# Tuning a minibinder against a MafI family immunity protein

The starting design is a 76-residue minibinder that lays its helix across a MafI family immunity protein from Aeromonas. Every structure and binding outcome here is a computer prediction, not a measurement.

Target sequence, possibly one domain of the protein: MTENARERLKMLITLSGMSREECEHDGVLEELIEDSTLFGSDHNEVLCVLEAWSGSPRRKLLLEFLFDE

Starting binder: SPEDNEPVTIIAAELEVDANGRLLAAHTLRDSEGNVLTIRIPVASEEAGRRVLAEYNEKAIRQFRKVMRIRRRLAQ

In silico complex, binder last:
């Protein structure tokens, strides 16, 4: 995952106001970014990252990685 | 879905600066059940931020409804 994709995902989650626990659930992050213009040309890269880290145990690891854990 | 017809009110619209110095256009919204959420959009300038605050009411409402839909699903 690129540093740009990591920072934009962190921004999405932070700006959404949702907790990390909420974001661990299937489809939550994907639904949040569906209409977002936050990512511009990086939107597809972020979707690829989410797809690669789908499923409950992987999503939790992604969130730990995004927030330096 | 009945949630999509629920009235949503924008109760505040402000420019904010985050801890990293980024400008954010912030809409605070409330529904008839008392749920409150602030939707933040990064903007490149104060002028762009004021334009977003004035013109993006529908987008902020759609985002609010999306978050409420997700939260209701998770609560079941």
């Amino acid at each position: 995952m690129t540093e740009n994709a990591r920072e934009r995902l962190k921004m999405l989650i932070t700006l959404s106001g949702m907790s990390r626990e909420e974001c661990e659930h299937d489809g939550v992050l994907e639904e949040l970014i569906e209409d977002s213009t936050l990512f511009g040309s990086d939107h597809n890269e972020v979707l690829c990252v989410l797809e690669a880290w789908s499923g409950s145990p992987r999503r939790k690891l992604l969130l730990e990685f995004l927030f330096d854990e | 879905s009945p949630e999509d017809n629920e009235p949503v009110t924008i109760i505040a619209a402000e420019l904010e600066v985050d801890a990293n110095g980024r400008l954010l256009a912030a809409h605070t919204l409330r529904d008839s059940e008392g749920n409150v959420l602030t939707i933040r959009i990064p903007v490149a300038s104060e002028e762009a931020g004021r334009r977003v605050l004035a013109e993006y009411n529908e987008k902020a409402i759609r985002q609010f409804r999306k978050v409420m839909r997700i939260r209701r699903r998770l609560a079941q």

Along the binder's helix, V67, I70 and L74 cover a largely hydrophobic patch that includes target M18, V28 and L32. Salt bridges surround it: binder K66 pairs with target D35, R69 and R73 with E31, and R71 with E22. Binder K59 hydrogen-bonds to target T37. Away from the helix, binder L24 and P42 rest against target L15.

## Design 1: K59R, I70K, L74K

With K59R, I70K and L74K in the helix, predicted affinity falls. The model cannot place this design reliably, so its contacts are unknown. In the parent (the best design so far), I70 and L74 both touch target V28, and charged lysines probably suit that greasy surface poorly. The parent stays.

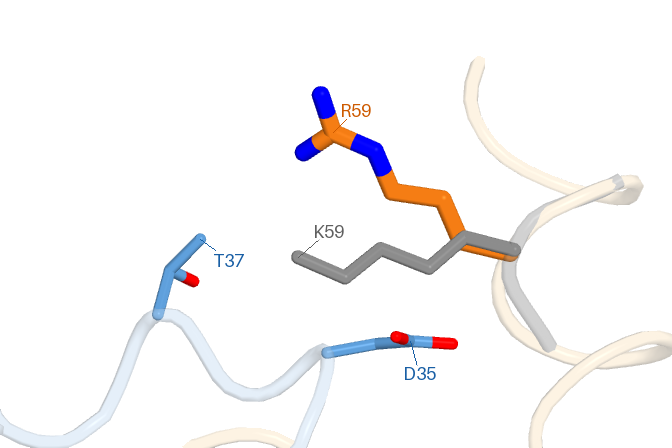
K59R overlaid on the parent's pose, with the old side chain gray, the new one orange, and target D35 and T37 blue. Throughout, dashed lines are the polar contacts of just the one model drawn; the description keeps to bonds found in a majority of the models.

## Design 2: L74M

L74M alone makes the modelled interaction weaker. Near the helix's end, the parent's leucine sits against target E22, H25 and V28, whereas the methionine design has no dependable placement. Both residues are hydrophobic, so leucine's branched shape may matter. Leucine is kept.

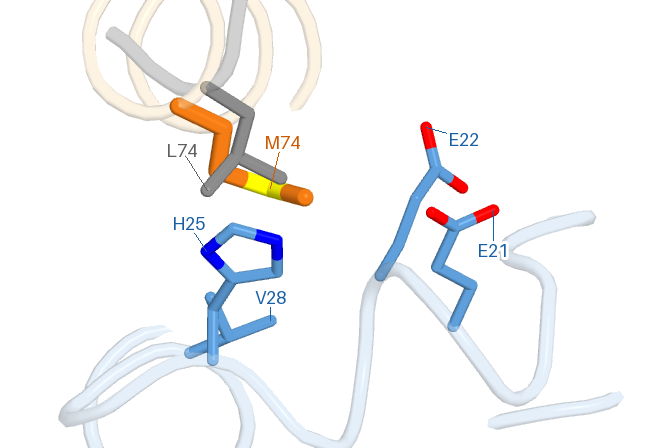
L74M beside target E21, E22, H25 and V28.

## Design 3: V67I

The helix mutation V67I improves predicted binding. Valine touches target M18, while isoleucine also reaches S16. Its extra carbon plausibly fills spare room at the edge of the patch. This design becomes the parent.

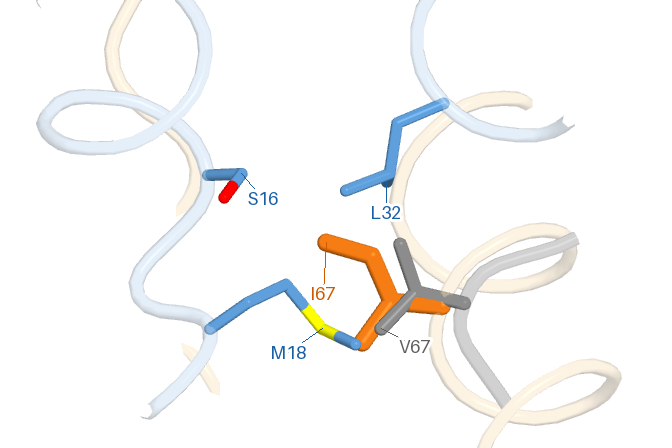
V67I with target S16, M18 and L32.

## Design 4: I67R, R71Y, L74A

Combining I67R, R71Y and L74A sends predicted affinity sharply down, and the parent stands. The new arrangement is uncertain. Tyrosine cannot reproduce R71's salt bridge to target E22, alanine offers target V28 less surface than leucine, and arginine brings a charge near target M18. Their separate effects cannot be read from this design.

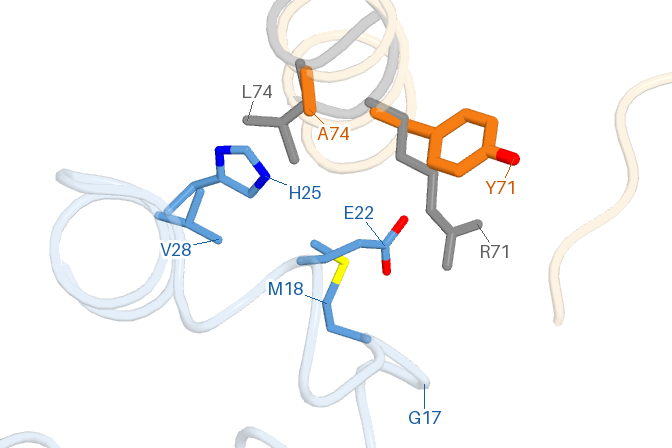
R71Y and L74A overlaid on the parent's pose, near target M18, E22, H25 and V28.

## Design 5: R69K, I70R, L74K

The design carrying R69K, I70R and L74K is predicted to bind far more weakly, and is set aside. No trustworthy pose emerges. Lysine could in principle preserve R69's salt bridge to target E31, so the likelier cost is putting charges where I70 and L74 cover target V28 and its neighbors.

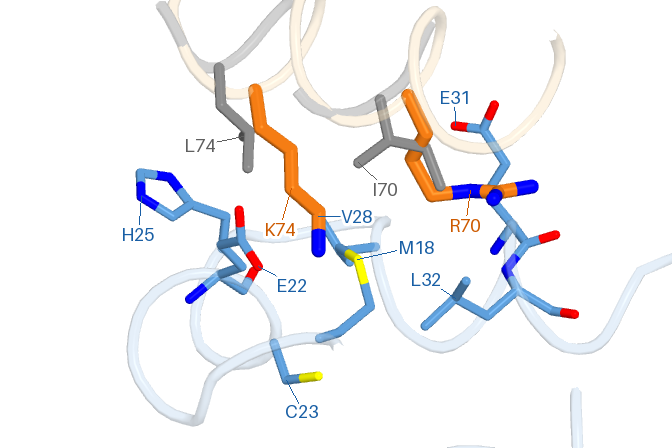
I70R and L74K on the parent's pose, facing target H25, V28, E31 and L32.

## Design 6: L24F, R40P, P42S

With L24F, R40P and P42S, predicted affinity rises. The binder shifts on the target. On its third strand, R40 only grazes target L15, but P40 nestles among M11, L12, L15 and L38. On the second strand, position 24 trades target L15 for M11, and loop residue S42 lies against target L38. Binder D18 gains a salt bridge to target R8 and L23 a backbone hydrogen bond to it, although binder R22 brings a like charge close and I70 loses target L32.

Proline's compact, nonpolar ring seems well matched to this hydrophobic cluster, but its contribution is not isolated. All three mutations carry forward.

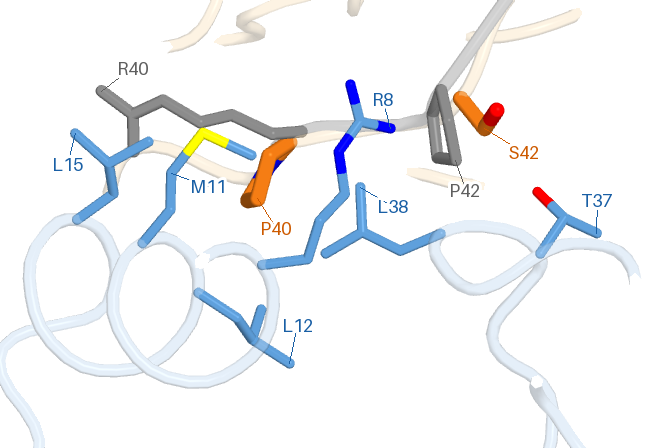
R40P and P42S, with the old binder laid onto the new pose, near target M11, L12, L15 and L38.

## Design 7: T38S, P40M, R73K

T38S, P40M and R73K greatly reduce predicted binding and are dropped. The model leaves the pose unresolved. In the parent, strand residue T38 leans on target L15, P40 occupies the adjoining cluster, and R73 pairs with target E31. A lost methyl group, a longer chain replacing the ring, or a shorter cation could each contribute.

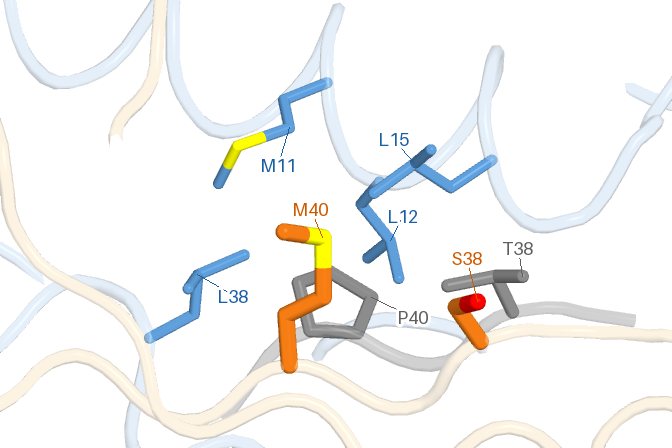
P40M and T38S on the parent's pose, with target M11, L12, L15 and L38.

## Design 8: P40R, S42I, Q63L

The modelled interaction gets much weaker with P40R, S42I and Q63L, so the parent remains. Without a reliable pose, the causes are conjecture. Arginine returns a charge to the cluster around target L15, isoleucine adds bulk beside target L38, and leucine cannot make helix residue Q63's hydrogen bond to the backbone of target L32.

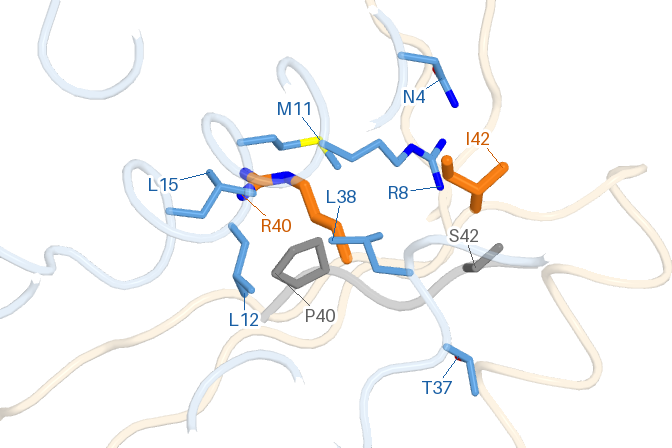
P40R and S42I on the parent's pose, near target M11, L15, T37 and L38.

## Design 9: L74R

Predicted affinity falls steeply with L74R alone. Arginine still touches target E22 and H25, even hydrogen-bonding to H25, but loses leucine's contact with V28. This suggests that a nonpolar fit against V28 is worth more than the added polar bond. L74 stays.

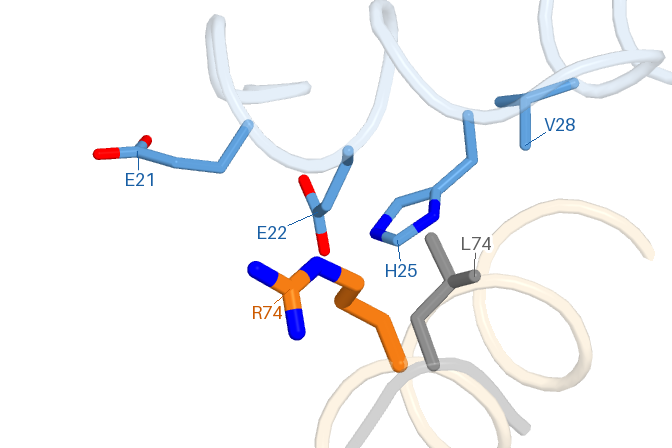
L74R among target E21, E22, H25 and V28.

## Design 10: I67R

On its own, I67R makes the modelled interaction stronger. In the parent's shifted pose, I67 touches target L32. Arginine keeps that contact, extends along target S16 and M18, hydrogen-bonds to the backbone of S16 and G17, and forms a salt bridge with E22. Elsewhere, binder I70 regains target L32 and loses V28.

The site seems to suit both parts of arginine, offering nonpolar surface for its stem and oxygens for its tip. The same mutation appears in design 4, but with other partners and a different parent. Here it is carried forward.

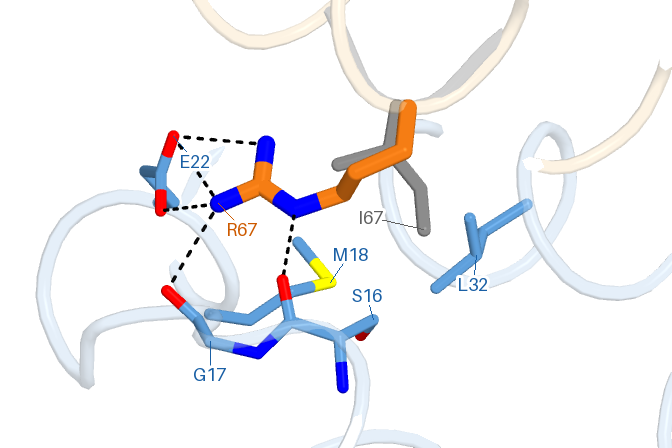
I67R with target S16, G17, M18, E22 and L32.

## Design 11: A25W, T38I, K59D

With A25W, T38I and K59D, the design is predicted to bind more tightly and becomes the parent. I38 retains threonine's side-chain contact and backbone pairing with target L15, and adds a backbone hydrogen bond with S16. Isoleucine may seat the strand better against the leucine.

Binder position 25 has no consistent target contact before or after, and D59 only brushes target T37. Binder R62 also gains a salt bridge to target D35. No single mutation can claim the gain.

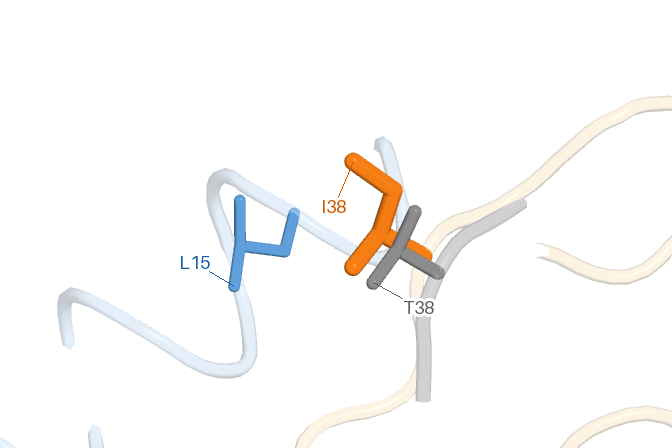
T38I next to target L15.

## Design 12: L37N, R62A, Q63Y

L37N, R62A and Q63Y leave predicted binding greatly reduced, and none is kept. The binder's placement is unclear. Alanine cannot supply R62's salt bridge and hydrogen bond to target D35. The other mutations may disturb strand residue L37 against target S16 and helix residue Q63 against target S36.

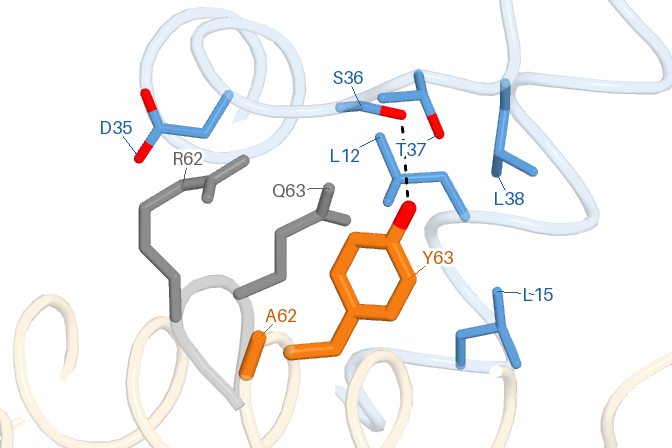
Q63Y and R62A near target D35, S36, T37 and L38.

## Design 13: D18S, I41V, D59N

After D18S, I41V and D59N, predicted affinity is far lower. On the first strand, D18's salt bridge to target R8 gives way to serine's glancing contact with M11. Backbone hydrogen bonds from binder L23 to target R8 and from I38 to S16 also disappear. Binder positions 41 and 59 remain marginal, making the lost charge pair a plausible but unproven cause. The parent is retained.

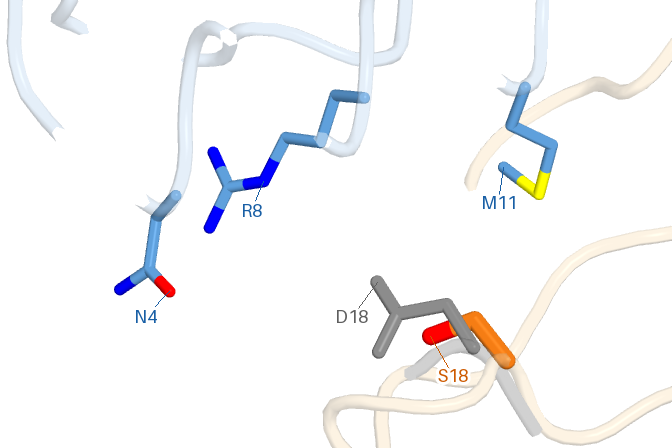
D18S with target N4, R8 and M11.

## Design 14: V36T, L37A, P40R

Three third-strand mutations, V36T, L37A and P40R, make the modelled interaction much weaker and are discarded. The model settles on no clear pose. V36 has no lasting target contact in the parent, so suspicion falls on trimming L37 beside target S16 and replacing P40 in the hydrophobic cluster.

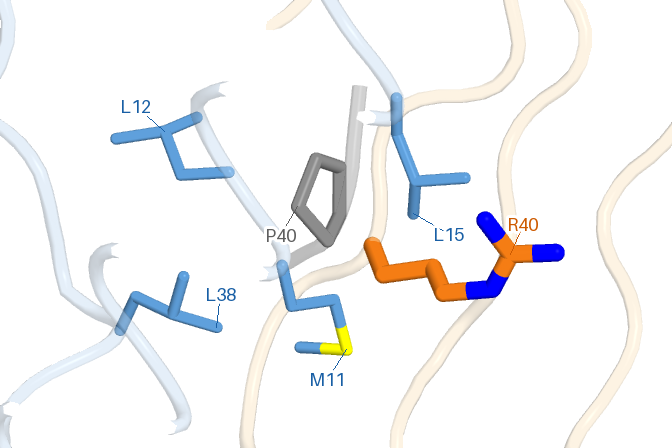
P40R on the parent's pose, amid target M11, L12, L15 and L38.

## Design 15: R71N

R71N causes a large fall in predicted affinity. In the parent, this helix arginine only skims target S16, G17 and E22, and asparagine skims E22 alone. Binder R67 also swaps its hydrogen bond to the target G17 backbone for one to S16. These small changes do not explain so large a loss, though positive charge near E22 may matter. R71 stays.

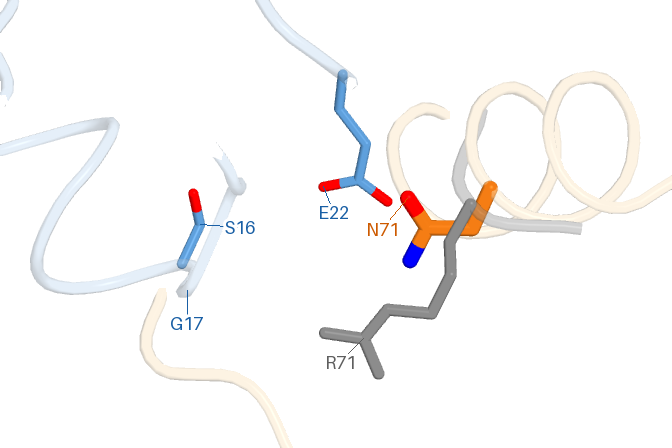
R71N beside target S16, G17 and E22.

## Design 16: F24V

With F24V, the design is predicted to bind more weakly. Both side chains touch target M11, but binder L23 loses its backbone hydrogen bond to target R8, and binder S42 trades target T37 for R8. The larger ring may help hold the strands in position, and it is kept.

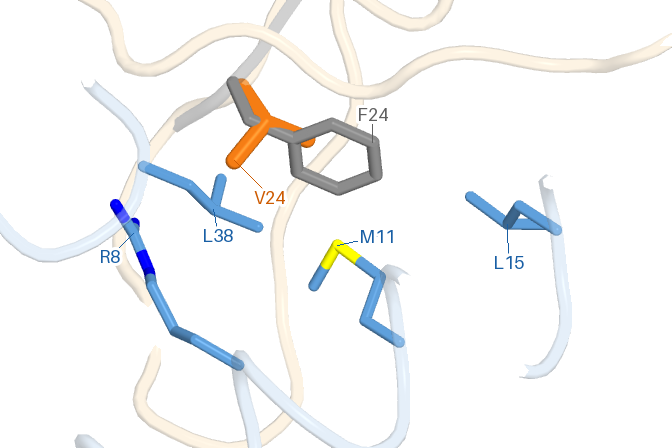
F24V with target R8, M11, L15 and L38.

## The resulting binder

Design 11 is the best overall, with a confidently modelled interface and predicted binding far stronger than at the start. It carries L24F, A25W, T38I, R40P, P42S, K59D and V67R, the last by way of isoleucine.

Final binder: SPEDNEPVTIIAAELEVDANGRLFWAHTLRDSEGNVLIIPISVASEEAGRRVLAEYNEDAIRQFRKRMRIRRRLAQ

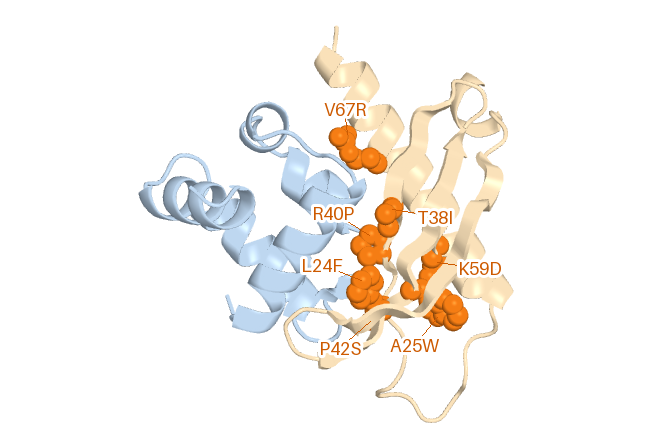
The whole final complex, with the target pale blue, the binder pale orange, and side chains that differ from the start as orange spheres.

## What this target wants

The predictions favor a binder that covers two hydrophobic patches and pairs with the charges around them. On the binder's strands, that means compact P40 among target M11, L12, L15 and L38, a large nonpolar F24 against M11, and I38 against L15 with its backbone hydrogen-bonded to the target. Acidic D18 complements target R8. Of these positions, only 24 is tested alone.

On the binder's helix, they favor nonpolar I70 against target L32 and leucine at 74 against V28. Arginine is preferred at 67 and 71, near target S16, G17 and E22, while basic R62, K66 and R73 meet target D35 and E31.

The predictions argue against replacing binder L74 or R71, or shrinking F24. On the less direct evidence of combined mutations, they also disfavor a charge at 70, long side chains at 40, and losing the salt bridges of D18 or R62.